User: The target is a DUF559 domain-containing protein from Adlercreutzia: MAKALAFGELVALGFELCGCYPLSDELSSSLVRSPLTTPSRLSAFVARARNHDGVQLARRAVRHVMAKSASPMETELAALAFISSREGGLGLRRGRLNEPIDFSESIQRACGCRRAVCDILWPEERLILEYDGKRFHGTDDRVSRDARRKDALLLAGYDLVTMTGSQLGNVFQCAELLDQLSARMGKPKKKRGAGHLDRHMRLRKQLRSYHNSFLFRDGKGSDR

The starting design is a 64-residue minibinder: MKKIITGDEVIEDILTNARFGMFGSLEELDRNFDIYEEKLKDRLSEEQLEKLRRVREKLRKKME

Computed backbone of the complex, before any changes:
């Protein structure tokens, strides 16, 4: 990138480098890829860099980068949820992305489900947040497996909350849902000072600018 | 909260959400706009509120 990236764009780039989704157009779109780096390696790299311009912004951004995001929309959800309110996020306590839960043998027998991988997990609170960007359902087998997975999670004592795309995209619905999750974790509702809405909208714009640029960079991706 | 011109930024955000396919039904679209109108009605001009309503109508037609 010849042009300097904004804070939110750098965060999104970091999530992508440390994530499991394709870095380029649709060539590998169907599949999870191994991460190119880790948050620790990226942090060390930025700490050693000596470029005066942009290096401080990159150091700020890398603090928010998490591994294992499986899609640009999961990156947006995680960034909005976990970035501090001073930087425009919603300031939730950080969960774990795509962390597996292995069920007990009795639950495996009862539900036919050995393990679940959930978008965001808070293990101590036994709380899960999943992004569901699609309303359409797959086959009857997939619907049945999803029901058994949800039963296994419930029997194992987890609370599962789903955020739809329309909830994620709506500034007020997203904040309200995430505030309710924070309350369930025993955290007081964070007060947001004057200017937070402006910082939040700027963060959303920067995250989407990166995602949109990636999808439509060269986006004539049908290459010629 | 800073006094801001949020109408145009909100509308741009909504159009971006539509482009990313984030409205899964007319019900979700309508709820989305109802919330923005409720939360922002004292902060937007009548012109901006009317623009928001026109964008809502345009998006509803695309989804029908």
């Amino acid at each position: 990138m010849a042009k300097a990236l904004a804070f939110g764009e750098l965060v999104a780039l970091g999530f992508e480098l440390c994530g499991c989704y394709p870095l380029s157009d649709e060539l590998s779109s169907s599949l999870v890829r191994s991460p190119l780096t880790t948050p620790s390696r990226l942090s060390a790299f930025v700490a050693r860099a000596r470029n005066h311009d942009g290096v401080q912004l990159a150091r700020r951004a890398v603090r928010h980068v998490m591994a294992k995001s499986a899609s640009p929309m999961e990156t947006e959800l995680a960034a909005l949820a976990f970035i501090s309110s001073r930087e425009g996020g919603l300031g939730l306590r950080r969960g774990r992305l795509n962390e597996p839960i292995d069920f007990s043998e009795s639950i495996q027998r009862a539900c036919g489900c050995r393990r679940a991988v959930c978008d965001i997990l808070w293990p101590e609170e036994r709380l899960i947040l999943e992004y569901d960007g699609k309303r359409f359902h797959g086959t009857d087998d997939r619907v049945s497996r999803d029901a058994r997975r949800k039963d296994a999670l419930l029997l194992a004592g987890y609370d599962l909350v789903t955020m739809t795309g329309s909830q994620l995209g709506n500034v007020f619905q997203c904040a309200e849902l995430l505030d309710q999750l924070s309350a369930r974790m025993g955290k007081p509702k964070k007060k947001r000072g004057a200017g937070h809405l402006d910082r939040h909208m700027r963060l959303r714009k920067q995250l989407r600018s990166y995602h949109n640029s990636f999808l439509f960079r060269d986006g004539k991706g049908s290459d010629r | 909260m800073k006094k801001i011109i949020t109408g145009d930024e909100v509308i741009e955000d909504i159009l971006t959400n539509a482009r990313f396919g984030m409205f899964g039904s007319l019900e979700e679209l309508d709820r989305n706009f109802d919330i923005y109108e409720e939360k922002l009605k004292d902060r937007l001009s009548e012109e901006q509120l009317e623009k928001l309503r026109r964008v809502r109508e345009k998006l509803r037609k695309k989804m029908e």

Where do they meet?

Reply: The binder's first helix lies against target Gly169, Met201, Arg208 and Leu215. The following loop reaches target Met73 and Gly165 to Leu168, and the second helix covers target Asn170 to Gln173. Here, residues numbered up to 64 are the binder's, and higher ones the target's. All structures and binding effects are computed from models, not measured.

User: What does S25Y do?

Reply: Ser25, in the loop, has no stable target contact. With tyrosine, the modelled interface deteriorates sharply. The ring finds no lasting partner either, so contacts don't explain the result.

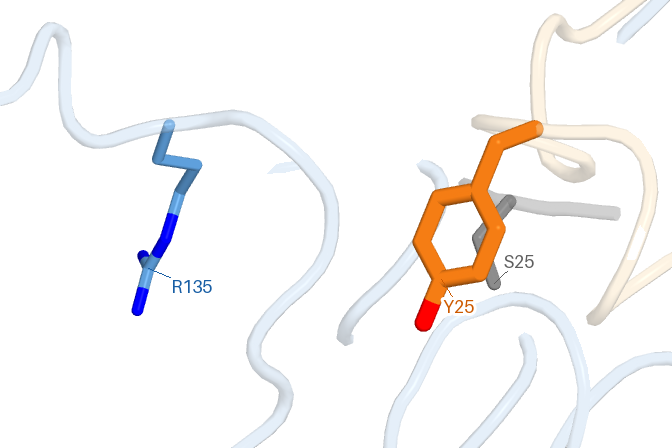
S25Y near target Arg135, with the old side chain gray, the new one orange and target residues blue. Here and below, any dashes link polar atoms that lie close in one sampled model; a bond that most other predictions lack is treated as absent in the text.

User: And R19N?

Reply: Arg19, on the first helix, only grazes Asn212. The modelled interface deteriorates greatly. Asn19 cannot be placed reliably, leaving the cause unclear.

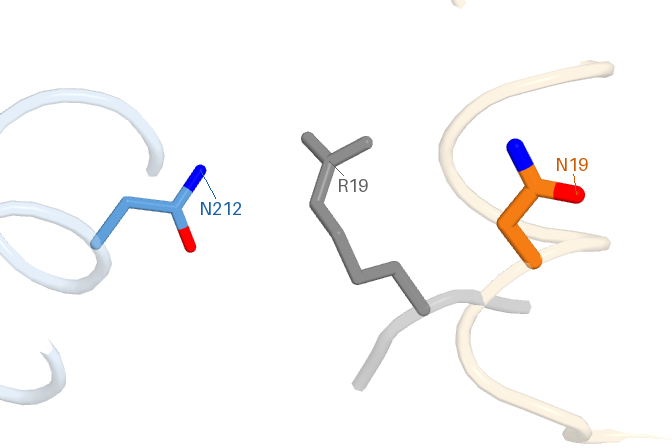
R19N beside target Asn212.

User: What about M22V?

Reply: Met22, in the loop, nestles against Met73, Gly165 and Leu168, and its backbone hydrogen-bonds to that of Ser166. Valine makes the modelled interface deteriorate. It keeps none of these contacts, perhaps because a short, branched side chain fits poorly.

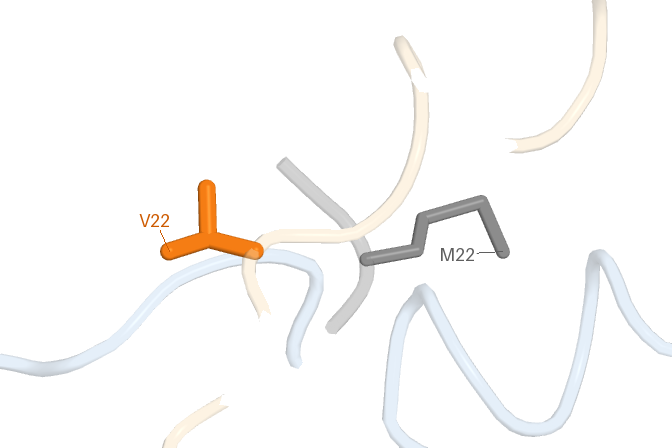
M22V, with the old binder overlaid on the new pose and no target residue near enough to draw.

User: How does F20M fare?

Reply: Phe20, on the first helix, rests against Arg208 and Leu215. The modelled interface improves, and this becomes the working design. Met20 keeps Arg208 and reaches Met73, although Asp13 and Thr16 lose contacts with Arg208. A flexible hydrophobic chain may fit here more easily than a rigid ring.

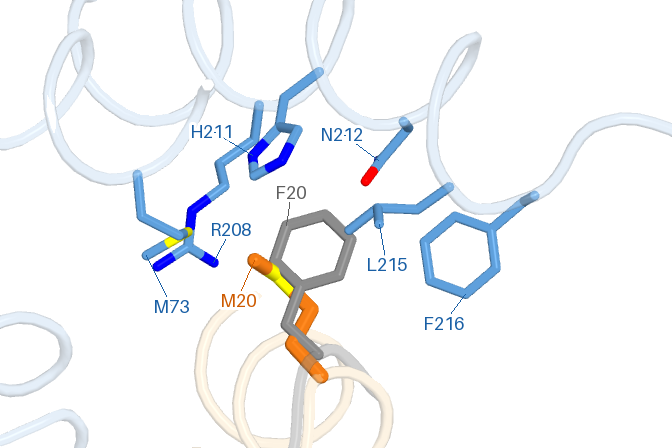
F20M among target Met73, Arg208, His211 and Leu215.

User: What happens with R19M?

Reply: Arg19 has no steady partner in the working design, yet the modelled interface deteriorates markedly. Met19's placement is uncertain. Arginine might support the binder's own structure, but the target contacts offer no explanation.

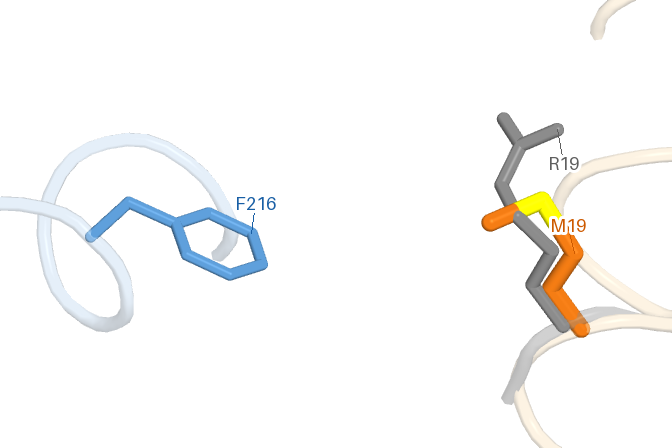
R19M near target Phe216.

User: And M22Q?

Reply: Met22 now touches Gly165 and Leu168 and retains its backbone bond to Ser166. The modelled interface deteriorates. The binder shifts, Gln22 hydrogen-bonds to Arg135, and Met20 leaves Met73. A polar amide probably suits this partly hydrophobic patch less well.

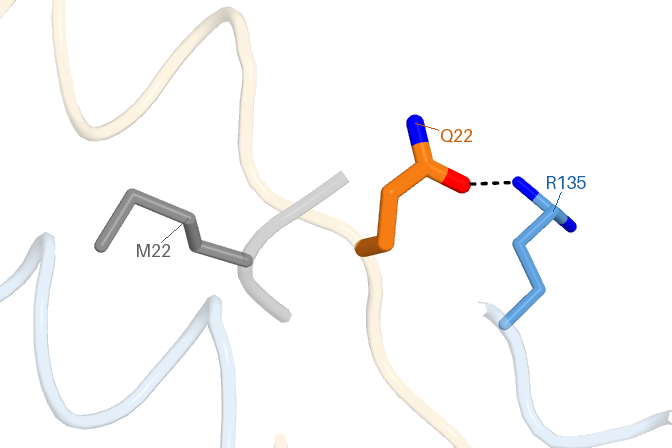
M22Q beside target Arg135, with the old binder overlaid on the new pose.

User: What does N17A do?

Reply: Asn17, on the first helix, sits against Gly169 and hydrogen-bonds to both its backbone and Arg208. The modelled interface deteriorates severely. Alanine merely brushes the two, suggesting that the polar bridge between them matters.

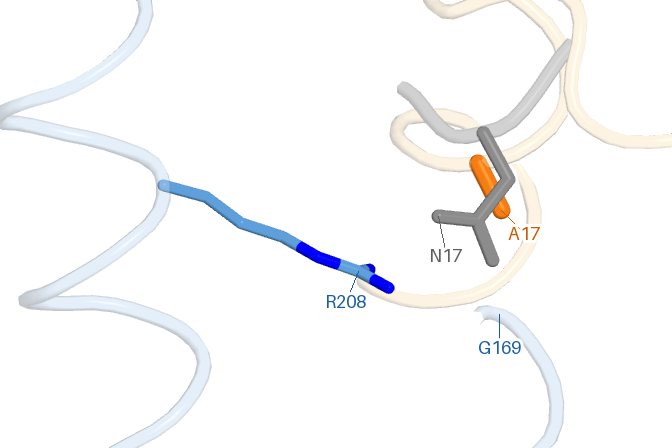
N17A with target Gly169 and Arg208.

User: How about M22Y?

Reply: This replaces the methionine touching Gly165, Ser166 and Leu168, and the modelled interface deteriorates. Tyr22 keeps only Gly165, while Met20 loses Met73. The ring may be too bulky to settle as methionine does.

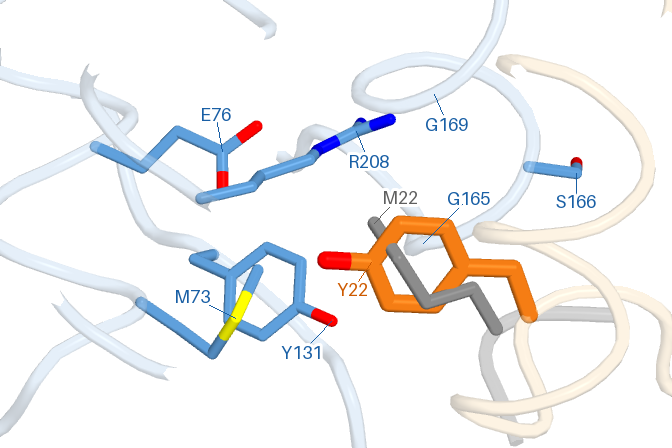
M22Y among target Met73, Tyr131, Gly165 and Ser166.

User: What about N32S with K39E?

Reply: Both are on the second helix. Asn32 hydrogen-bonds to the Ser166 backbone and to Asn170, which it also packs against, while Lys39 leans on Phe172. The modelled interface improves, and both substitutions join F20M in the working design.

Ser32 keeps the Asn170 bonds and Glu39 stays on Phe172. Phe23 gains contact with Ser166, and Tyr36 switches its hydrogen bond from the backbone of Val171 to that of Gly169. A smaller side chain or the changed charge may help seat the helix, but neither can be credited alone.

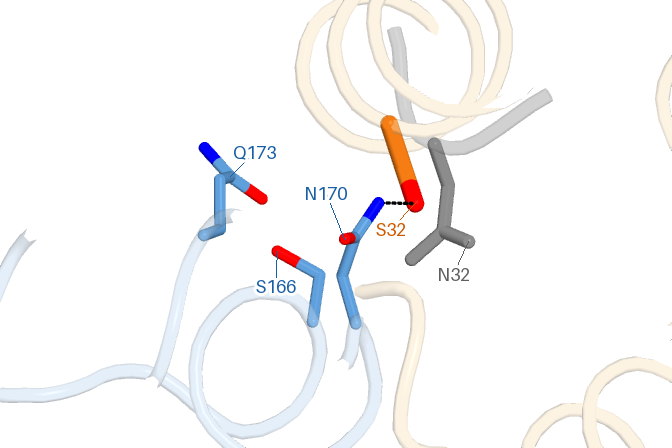
N32S with target Ser166, Asn170 and Gln173.

User: And I4R with N17I?

Reply: Ile4, near the N-terminus, bonds through its backbone to Asp198, while Asn17 bridges Gly169 and Arg208. In this design the modelled interface deteriorates greatly. Arg4 has no stable contact, and Ile17 touches Gly169 without hydrogen bonds. Losing the bridge is a likely cause, as with N17A, though I4R may contribute.

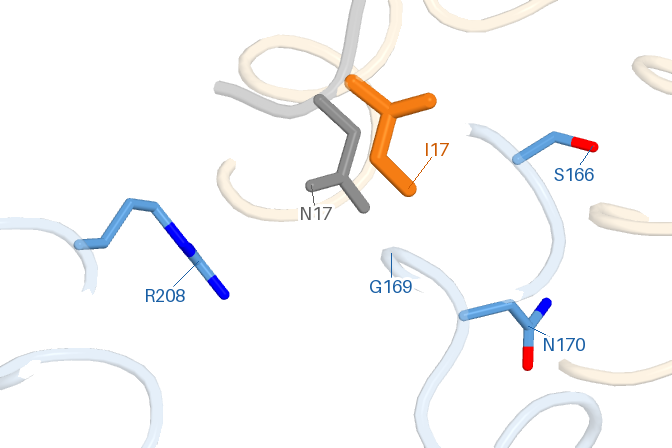
N17I with target Gly169, Asn170 and Arg208.

User: What does M22Q do in the current working design?

Reply: Here Met22 contacts Met73, Gly165 and Leu168 and bonds to Ser166. Again the modelled interface deteriorates. Gln22 preserves Gly165 and the backbone bond but loses Met73 and Leu168, pointing to the value of hydrophobic packing.

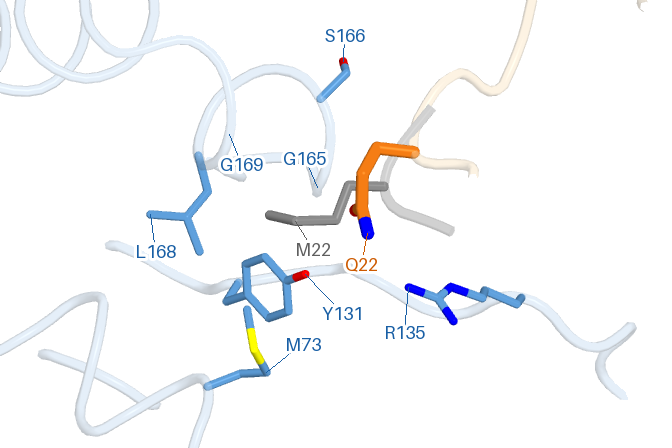
M22Q among target Met73, Gly165, Ser166 and Leu168.

User: How do E9R and E39Q fare together?

Reply: Glu9, on the first helix, skims Met201, and Glu39 lies against Phe172. The modelled interface deteriorates steeply. Gln39 retains Phe172, but Arg9 sits near the similarly positive Arg202, and the binder shifts, with Ile5 losing Leu197, Asp198 and Met201. Repulsion is plausible, although the two substitutions' effects cannot be separated.

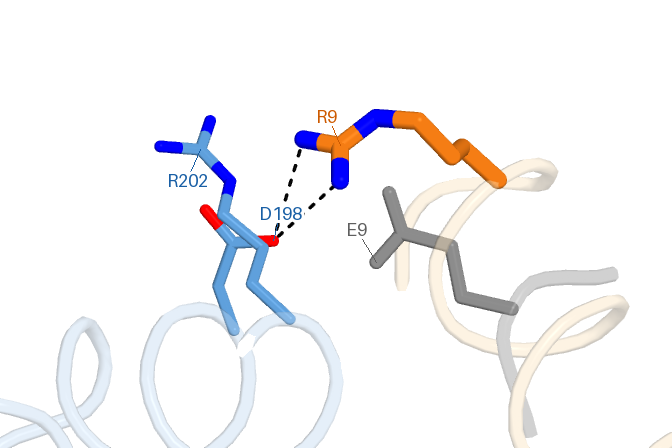
E9R near target Asp198 and Arg202, with the old binder overlaid on the new pose.

User: And K3E with R19P?

Reply: Lys3, near the N-terminus, touches Asp198 and lies close to positive Arg202, while Arg19 grazes Asp223. The modelled interface deteriorates substantially. Glu3 gains a salt bridge and a backbone hydrogen bond to Arg202, and Pro19 has no steady partner. Proline may disturb the helix, but other replacements of Arg19 also fare badly, so losing arginine could suffice.

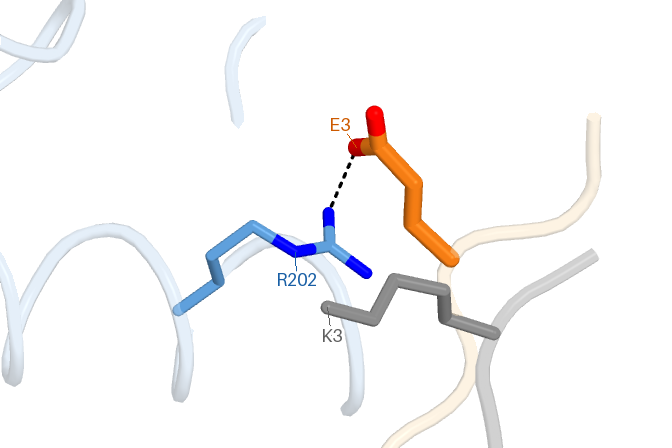
K3E beside target Arg202, with the old binder overlaid on the new pose.

User: What about D13E?

Reply: Asp13, on the first helix, rests on Met201. With glutamate, the modelled interface deteriorates. The longer chain trades that contact for a salt bridge with Arg208, which apparently does not compensate.

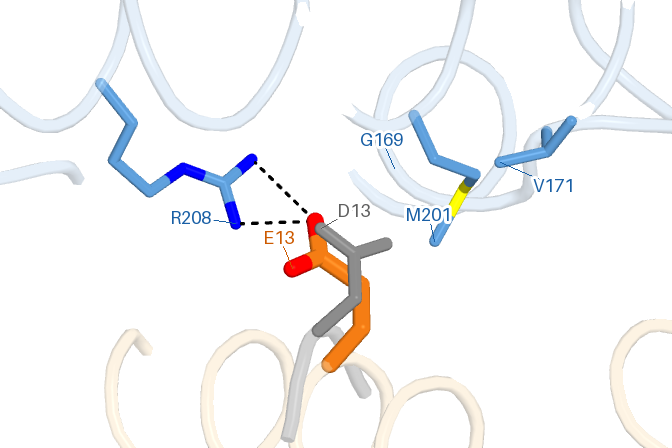
D13E with target Met201 and Arg208.

User: What does G24P do?

Reply: Gly24, in the loop, makes no lasting target contact. The modelled interface deteriorates sharply. Pro24 just reaches Arg135, and Phe23 loses Ser166. Proline may restrict a loop shape that glycine allows.

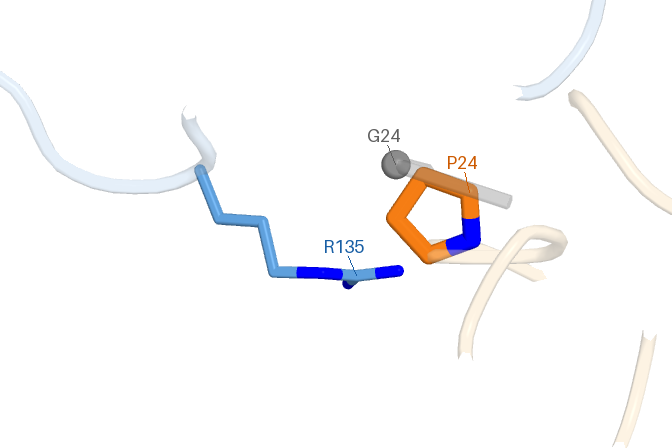
G24P near target Arg135.

User: And T16S?

Reply: Thr16, on the first helix, has only glancing contact with Arg208. The modelled interface improves, so serine enters the working design. Ser16 hydrogen-bonds to Arg208 through both backbone and side chain, and Met20 gains His211 and Leu215. Removing the methyl group may let the hydroxyl approach more easily.

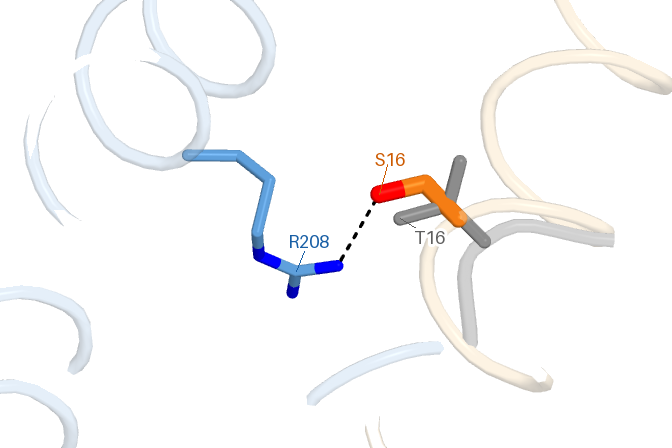
T16S beside target Arg208.

User: How about M22Q with E39R?

Reply: Met22 touches Met73, Gly165, Ser166 and Leu168, and Glu39 touches Phe172. The modelled interface deteriorates heavily. Arg39 keeps Phe172 and adds a salt bridge with Glu176, but Gln22 loses Met73 and Leu168, and Ser16 loses its backbone bond to Arg208. Lost packing probably contributes, while the share of E39R is unknown.

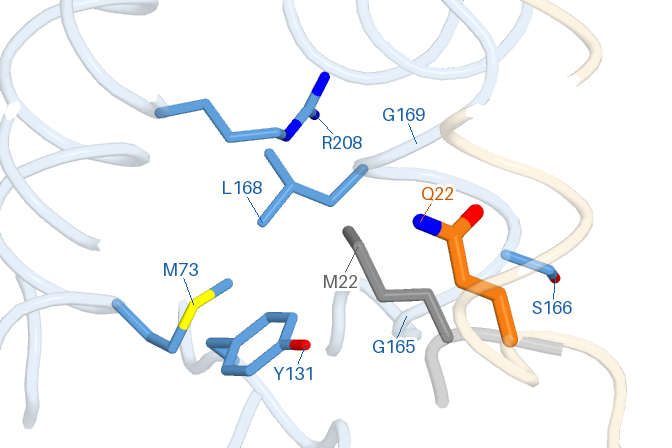
M22Q with target Met73, Gly165, Ser166 and Leu168.

User: And M22S?

Reply: Met22 starts with those same contacts. With serine, the modelled interface deteriorates greatly. Ser22 keeps the Ser166 bond and adds one to the Gly133 backbone, but the binder shifts and Ile5 leaves Leu197 and Met201. Serine seems too small and polar to replace methionine's packing.

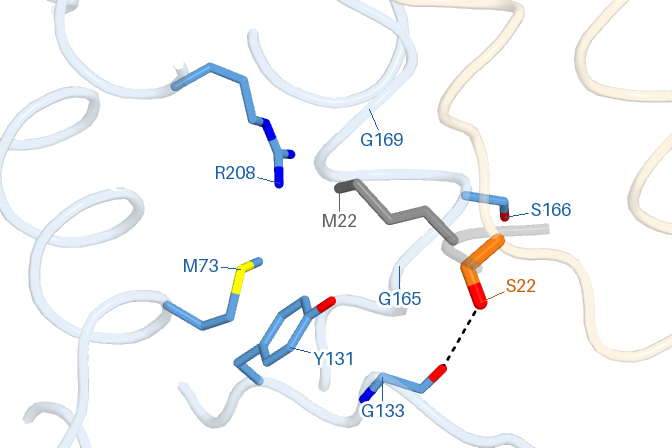
M22S among target Met73, Gly133, Gly165 and Ser166.

User: Which design is best overall?

Reply: The one carrying T16S, F20M, N32S and K39E: MKKIITGDEVIEDILSNARMGMFGSLEELDRSFDIYEEELKDRLSEEQLEKLRRVREKLRKKME

Its modelled interface improves greatly on the starting one and is predicted with confidence.

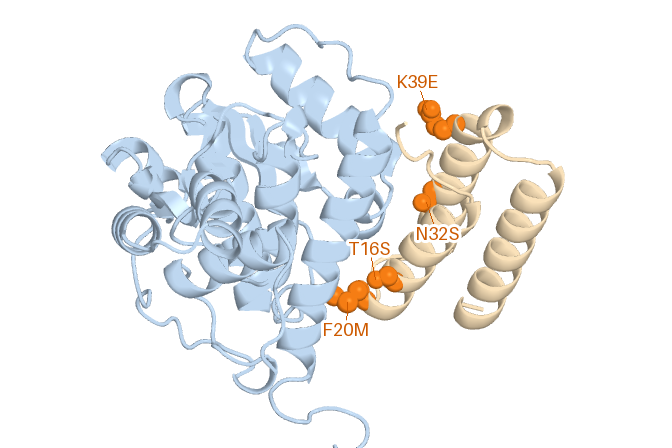
The whole final complex, with the target pale blue, the binder pale orange and the substituted side chains as orange spheres.

User: What does this target want from a binder?

Reply: The predictions favor flexible hydrophobic side chains at two binder positions: Met22 against target Met73, Gly165 and Leu168, and Met20 against target Arg208, His211 and Leu215. Nearby they favor compact polar residues, with Asn17 bridging Gly169 and Arg208, Ser16 bonding to Arg208, and Asp13 resting on Met201.

At the edges, Ile5 covers Leu197 and Met201, Ser32 bonds to Asn170, and Tyr36, Glu39 and Leu40 gather around Phe172. Ser32 and Glu39 are supported only as a pair.

The predictions argue against branched, aromatic or polar replacements for Met22, removing the hydrogen bonds of Asn17, lengthening Asp13 and, less certainly, placing arginine at position 9. A new salt bridge is no guarantee of better predicted binding. Arg19, Gly24 and Ser25 are also best kept, despite making little contact with the target.